# Mutating a helical minibinder against a GAF domain protein

The binder covered a patch of the GAF domain-containing protein from *Ancylobacter mangrovi* made up of a helix, the proline leading into it, and a neighbouring loop. This surface mixed exposed hydrophobic side chains with polar and acidic ones.

Target sequence: MKAAQDIGGRFDAVLSALLDGTAGSRTTLRIDLPEFGFHVNDVAGEARRPEEKSLRGETGIDQRAVETVKWLDRERRPLIQGDLSNTDVPAPQALIEIYGARAQMLAPIIVKDALQGWISVHYSKGARDWSAADTAALDEAVKSVQAIIAPYAGRL

Starting binder, 65 residues: DPGFNFLVLQAPALKSLMARYEAARQAPDAGSPAGRRRVRRLRRQVRQLAREFMAVLEKYLRKNS

A model of the two together, with the target as the first chain:
């Protein structure tokens, strides 16, 4: 059995738990893992409520050029955005207009001092006052992803 | 083609956002402080979505030239 064939399913399971734990609308992982064909311009994992559009396979945006991602790369800590229509760090407008996000949290995945990827939590029902429980759930998802990728980190 | 599919999604979103911008400009309260803030916000959002659309389109055209 090849553990590499199941890594996407493990990511999806982590994101499903995060979706439930935050009562979010969509959760995603974007990560550079060339061995598995993952590049941050596509999601490596996703969970979502049934009414939400999927981001999977949507590779048109250069994700590392996005202002929220540049912020993550600079600040190396979670970005907590309660209202995407009123923020100093703009998210892509397509995320709002096409994918319905109104609030989000992002958390960096750091490997060997590089921003290897990030986890996103989206909320589509309006502005959201993210709780300590929500940020704790996000932190746990980061730890889970770190554990999943640890056997492969030496090859990066 | 993922770039083409994304452009297909973006075009109606841009049209919808433009319609909201135009409606805000024509609203009875467009001259009020709140109305003016709404118009400026929508104008910025239209500009940003248009820039995103053009970046994807230019990439698509280069790839398929």

At the start, the binder's first helix lay against target Ala94, Glu97 and Ile98 and reached the loop at Gly60 and Ile61. Its second helix covered target Pro92, Gln93, Ala94 and Glu97. All structures were predicted, and the binding outcomes were computed from their interfaces rather than measured.

## Trial 1: binder position 17

With alanine in place of Leu17, the binder was predicted to grip the target worse than the starting design. The leucine, on the first helix, had rested against target Glu97. The variant could not be placed reliably, perhaps because alanine was too short to cover the glutamate's nonpolar stem.

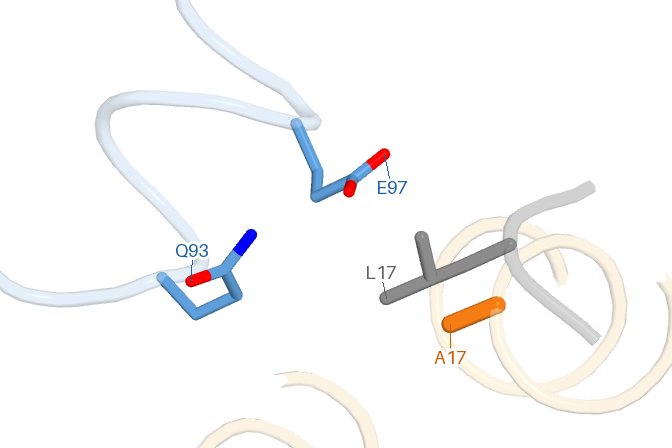
Alanine in place of binder Leu17 near target Gln93 and Glu97, with the old side chain gray, the new one orange and target residues blue. Only one of the repeated predictions is pictured each time, with dashes for its possible hydrogen bonds; some don't hold up in repeat predictions, and the text doesn't count them.

## Trial 2: binder position 13

Glutamate in place of Ala13 appeared to leave predicted affinity far lower. The alanine had sat against target Ile98, and the variant had no dependable binding arrangement. A larger, charged side chain probably fitted poorly against this hydrophobic residue.

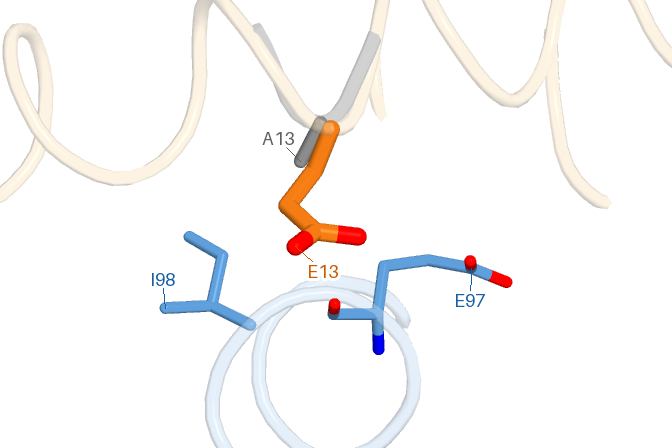
Glutamate in place of binder Ala13, overlaid on the earlier pose, with target Glu97 and Ile98.

## Trial 3: binder positions 13, 20 and 48

Benchmarked against the running best, the variant with leucine in place of Ala13, histidine in place of Arg20 and leucine in place of Gln48 ranked far lower for predicted binding. The original residues had, respectively, touched target Ile98, formed a salt bridge with Glu97 and leaned on Gln93. The new contacts were uncertain. Crowding at position 13 and loss of the salt bridge were plausible causes, but no mutation was isolated.

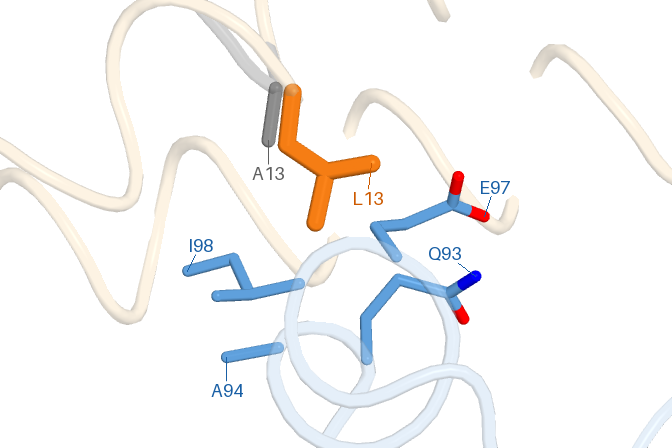
Leucine in place of binder Ala13, overlaid on the earlier pose, with target Gln93, Ala94, Glu97 and Ile98.

## Trial 4: binder positions 20, 49 and 56

With lysine in place of Arg20, threonine in place of Leu49 and alanine in place of Val56, the modelled grip was far worse. Arg20 had paired with target Glu97, Leu49 had spanned target Gln93, Ala94 and Glu97, and Val56 had grazed target Gly60. No trustworthy complex emerged. Lysine preserved the charge, so the loss of hydrophobic bulk at the other two positions may have mattered, although the effects could not be separated.

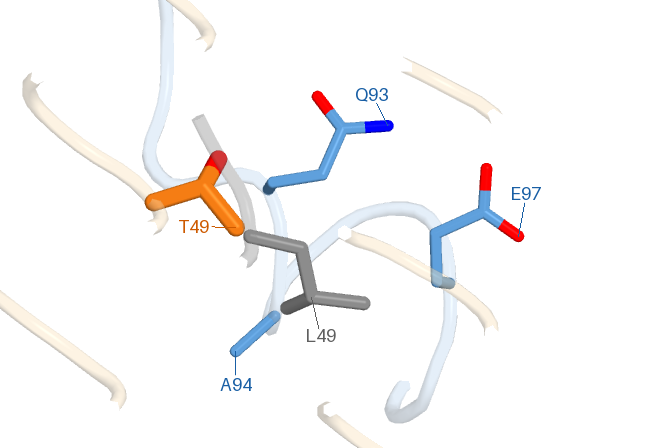
Threonine in place of binder Leu49, with target Gln93, Ala94 and Glu97.

## Trial 5: binder position 17

Arginine in place of Leu17 seemed to leave computed affinity far lower. Leucine's neighbour on the target was the acidic Glu97, yet offering it a positive charge left the binder's placement in doubt. Together with the alanine result, this suggested that the position needed nonpolar bulk.

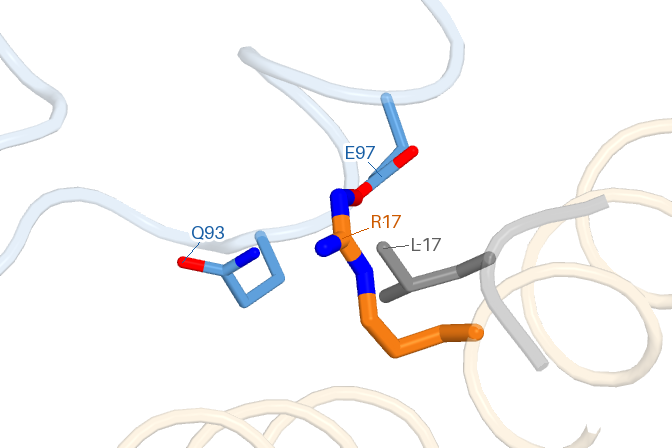
Arginine in place of binder Leu17, with target Gln93 and Glu97.

## Trial 6: binder position 52

Against the running best, the variant with arginine in place of Glu52 ranked far lower for predicted binding. The glutamate had nestled against target Pro92 and Gln93 and hydrogen-bonded to the backbone of Gln93 and Ala94. Backbone NH groups at the start of a helix are typically unpaired and suit a carboxylate. Arginine's side chain cannot accept such bonds, which may explain why the variant found no clear seat on the target.

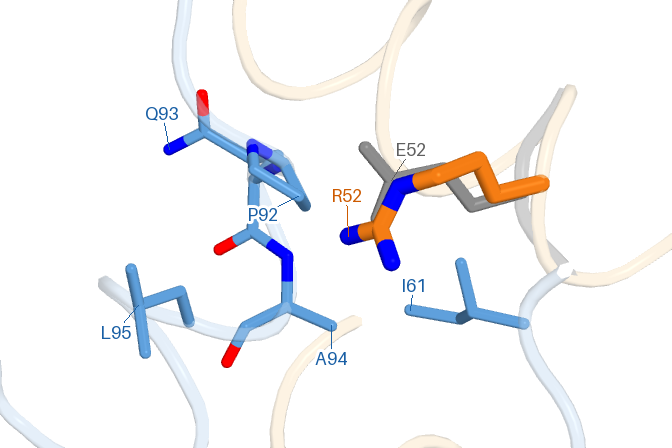
Arginine in place of binder Glu52, overlaid on the earlier pose, with target Pro92, Gln93 and Ala94.

## Trial 7: binder position 48

With asparagine in place of Gln48, the binder was expected to grip about the same. Both amides lay against target Gln93, so a slightly shorter side chain was apparently tolerated. The mutation was not carried forward.

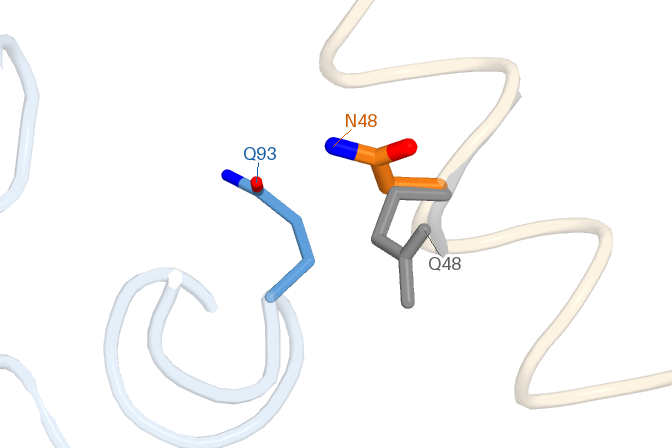
Asparagine in place of binder Gln48, with target Gln93.

## Trial 8: binder positions 6, 13 and 59

Tryptophan in place of Phe6, glycine in place of Ala13 and glutamate in place of Lys59 together left predicted affinity far lower. Phe6 had contacted target Gly60, Ile61 and Ala94, Ala13 had met target Ile98, and Lys59 had brushed target Thr59 and Gly60. The variant's orientation was unresolved. An oversized ring, a helix-loosening glycine or the charge reversal could each have contributed.

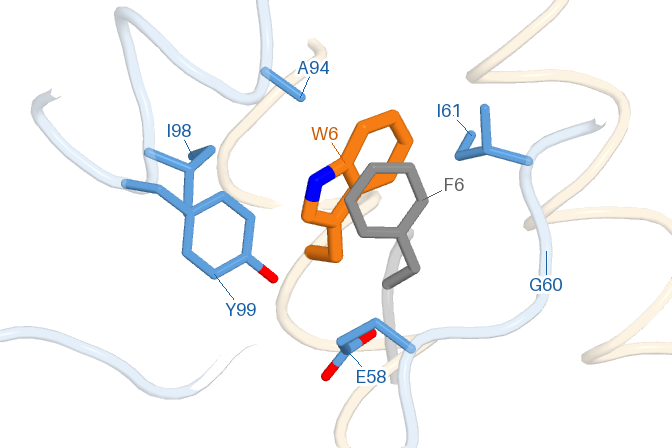
Tryptophan in place of binder Phe6, with target Gly60, Ile61, Ala94 and Ile98.

## Trial 9: binder position 56

Compared with the running best, the variant with glutamine in place of Val56 ranked lower for modelled binding. Valine had made only glancing contact with target Gly60, and glutamine's contacts could not be assigned reliably. The contacts therefore did not explain the loss.

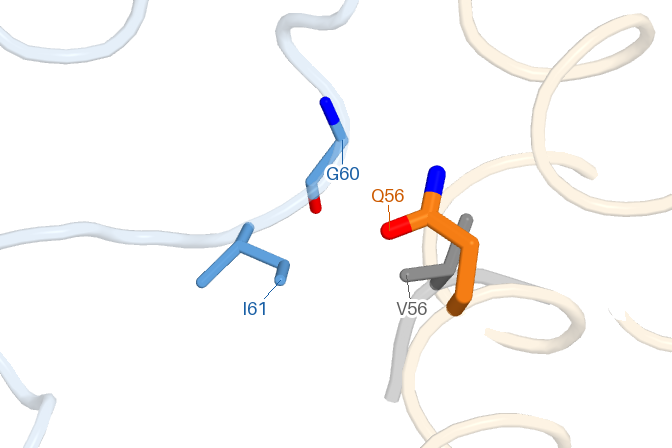
Glutamine in place of binder Val56, with target Gly60 and Ile61.

## Trial 10: binder positions 17, 45 and 52

With isoleucine in place of Leu17, serine in place of Gln45 and leucine in place of Glu52, the predicted grip was far worse. Leu17 had touched target Glu97, Gln45 had touched target Gln93, and Glu52 had bonded to the start of the target helix. No convincing arrangement remained. Leucine cannot make the glutamate's hydrogen bonds, a likely cost, though the other mutations may have added to it.

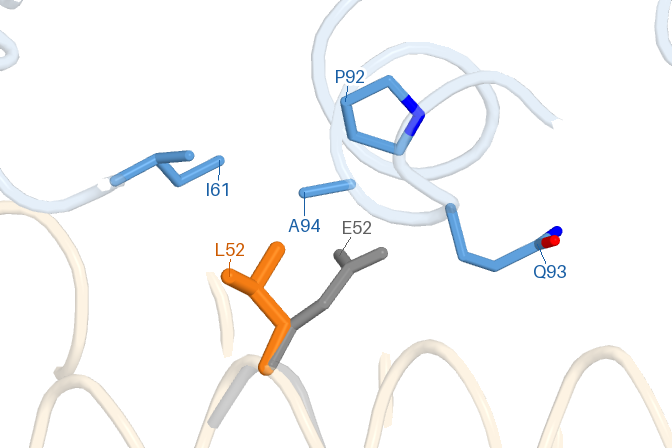
Leucine in place of binder Glu52, overlaid on the earlier pose, with target Ile61, Pro92, Gln93 and Ala94.

## Trial 11: binder positions 45, 52 and 59

Lysine in place of both Gln45 and Glu52, with glycine in place of Lys59, appeared to leave computed affinity far lower. The mutations altered a contact with target Gln93, removed the acceptor for the helix backbone and deleted a side chain that had skimmed the loop. The resulting complex was uncertain. The outcome matched the other replacements of Glu52, without isolating that change.

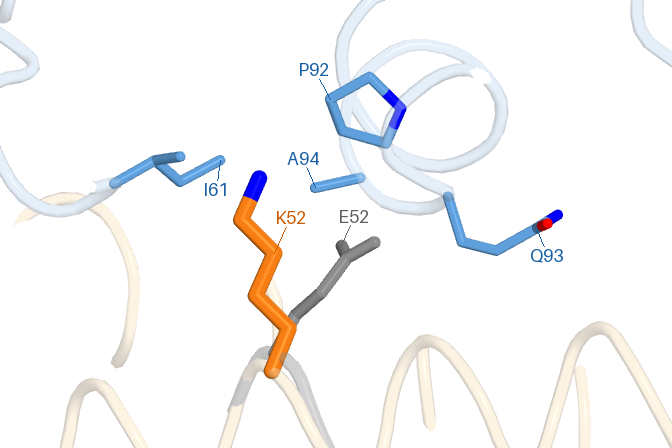
Lysine in place of binder Glu52, overlaid on the earlier pose, with target Ile61, Pro92, Gln93 and Ala94.

## Trial 12: binder position 10

Benchmarked against the running best, still the starting design, the variant with methionine in place of Gln10 ranked far higher for predicted binding and was carried forward. Glutamine had lain against target Ile98, whereas methionine only grazed Ala94 and Ile98, and binder Phe6 lost its contact with target Ala94. These contacts did not account for the gain. One possibility was that a nonpolar side chain cost less to withdraw from water beside Ile98 than an amide did.

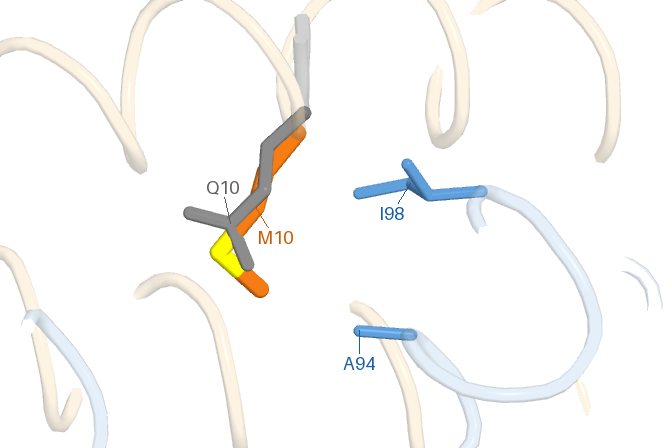
Methionine in place of binder Gln10, with target Ala94 and Ile98.

## Trial 13: binder position 49

With arginine in place of Leu49, the binder was predicted to grip far worse. Leucine had fitted against target Gln93, Ala94 and Glu97, in the middle of the interface. The variant could not be positioned with confidence, probably because this enclosed site had little room for a long, charged side chain, even with Glu97 nearby.

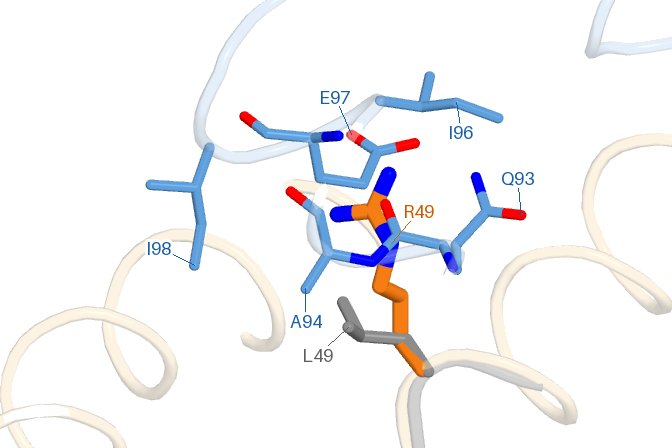
Arginine in place of binder Leu49, overlaid on the earlier pose, with target Gln93, Ala94, Glu97 and Ile98.

## Trial 14: binder positions 18, 45 and 59

Arginine in place of Met18, glutamate in place of Gln45 and arginine in place of Lys59 seemed to leave modelled affinity higher, and all three entered the running best. Lys59 had made no consistent contact in the preceding design, but Arg59 hydrogen-bonded to the backbone of target Thr59 and Gly60. Binder Phe6 also gained a contact with target Tyr99. Glu45 stayed against target Gln93, despite the like charge of Glu97 close by, and position 18 had no regular partner before or after. The new hydrogen bonds offered one explanation, but no single mutation could be credited.

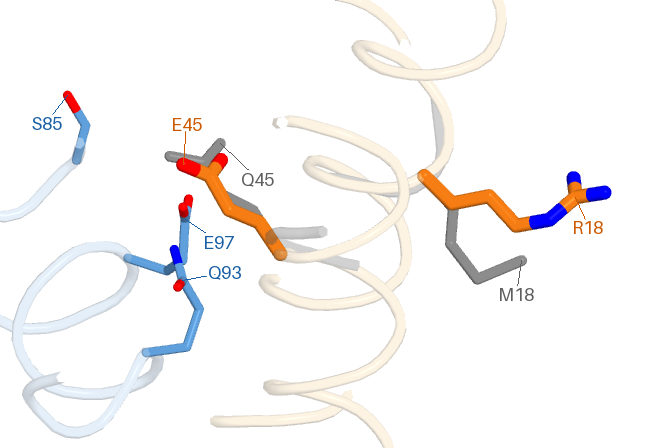
Glutamate in place of binder Gln45 and arginine in place of Met18, with target Ser85, Gln93 and Glu97.

## Trial 15: binder positions 9, 12 and 16

Against the running best, the variant with arginine in place of Leu9, isoleucine in place of Pro12 and aspartate in place of Ser16 ranked higher for computed binding, and all three mutations were kept. Position 9 exchanged a contact with target Ile98 for a salt bridge to Glu58 in the loop. Binder Val56 came to rest on target Ile61, while binder Phe6 lost contact with target Ile98 and Tyr99. Positions 12 and 16 made no persistent contact in either design. The gain may have come from the salt bridge, from a steadier helix without proline, or from the mutations in combination.

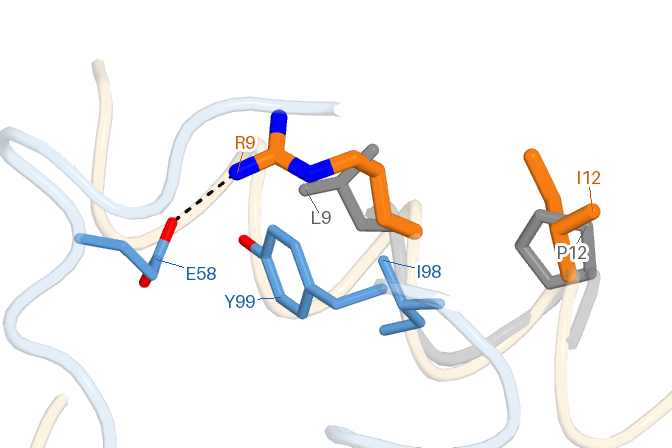
Arginine in place of binder Leu9 and isoleucine in place of Pro12, with target Glu58, Ile98 and Tyr99.

## Trial 16: binder position 59

With lysine in place of Arg59, the predicted grip was about the same, and the running best kept its arginine. Lysine retained the hydrogen bond to the backbone of target Thr59 but not that to Gly60. The latter bond thus seemed dispensable, casting doubt on Arg59 as the sole source of the gain in trial 14.

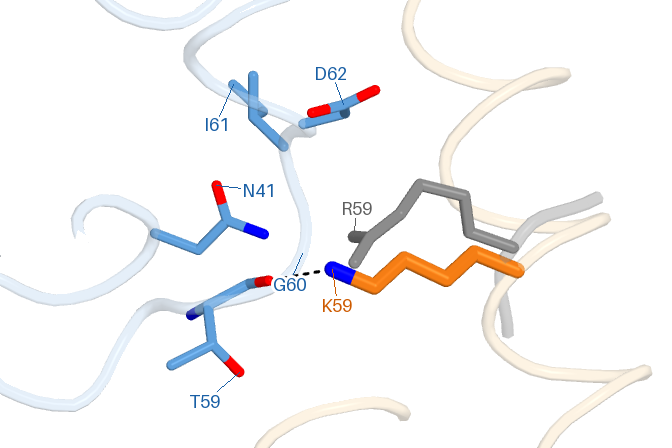
Lysine in place of binder Arg59, with target Asn41, Thr59, Gly60, Ile61 and Asp62.

## Trial 17: binder positions 6, 45 and 59

Leucine in place of Phe6, threonine in place of Glu45 and tyrosine in place of Arg59 appeared to leave expected affinity lower. Leu6 still touched target Gly60 and Ile61 but not Glu58, and Thr45 remained against target Gln93. Tyr59 traded the backbone bonds for a hydrogen bond to target Asn41 and contacts with Gly60, Ile61 and Asp62. Elsewhere in the binder, Arg9 reached target Ile98, Leu49 lost target Ala94, and Val56 lost target Gly60 and Ile61. The added contacts apparently did not make up for those lost.

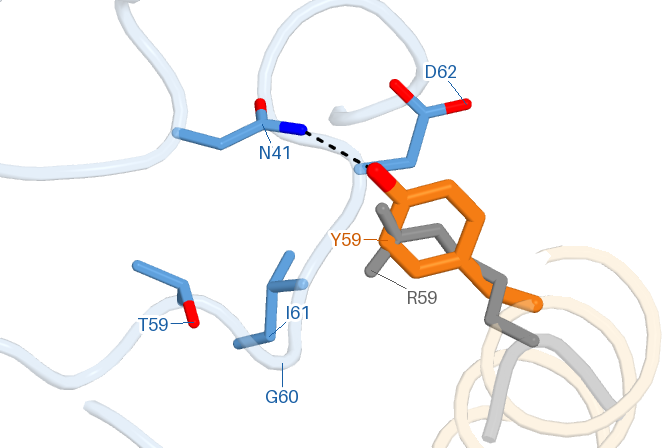
Tyrosine in place of binder Arg59, with target Asn41, Thr59, Gly60, Ile61 and Asp62.

## Trial 18: binder positions 9, 13 and 59

Compared with the running best, the variant with lysine in place of Arg9, methionine in place of Ala13 and tyrosine in place of Arg59 ranked lower for predicted binding. Lys9 preserved the salt bridge to target Glu58, Met13 touched target Glu97 as well as Ile98, and Tyr59 repeated its contacts from trial 17. However, binder Phe6, Met10 and Val56 lost contact with target Glu58, Ile98 and Ile61, respectively. The methionine or the tyrosine ring may have displaced these neighbours, but neither was tested alone.

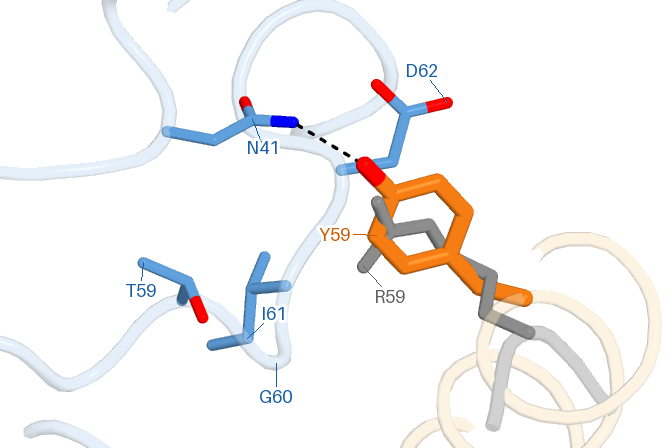
Tyrosine in place of binder Arg59, beside target Asn41 and the loop from Thr59 to Asp62.

## The best design and what the target wants

The design from trial 15 was the best overall and ranked far above the start for predicted binding. Its new residues were Arg9, Met10, Ile12, Asp16, Arg18, Glu45 and Arg59.

Final binder: DPGFNFLVRMAIALKDLRARYEAARQAPDAGSPAGRRRVRRLRREVRQLAREFMAVLERYLRKNS

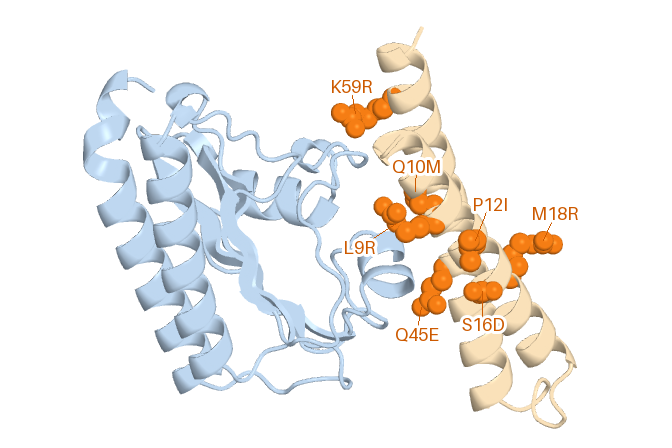
The whole final complex, with the target pale blue, the binder pale orange and the side chains that differ from the start as orange spheres.

Along the target helix, the predictions favored a closely fitted nonpolar binder face: Met10 and a small Ala13 against target Ile98, Leu17 against target Glu97, and Leu49 across target Gln93, Ala94 and Glu97. Met10 was the only mutation shown to improve predicted binding on its own. The favored polar anchors were Glu52, accepting hydrogen bonds from the backbone of target Gln93 and Ala94, and Arg20, paired with target Glu97, although Arg20 was never mutated alone.

At the target loop, the favored binder carried an aromatic Phe6, a nonpolar Val56, a positive residue at position 9 facing target Glu58, and arginine or lysine at position 59 bonding to the backbone. The evidence for positions 6 and 9 came only from combined mutations. Beside target Gln93, binder position 48 accepted either amide.

The predictions disfavored glutamate at binder position 13, alanine at 17, glutamine at 56, and arginine at 17 or 49 despite the acid nearby. Every variant that replaced Ala13 or Glu52, or placed tyrosine at position 59, was also predicted to bind less well.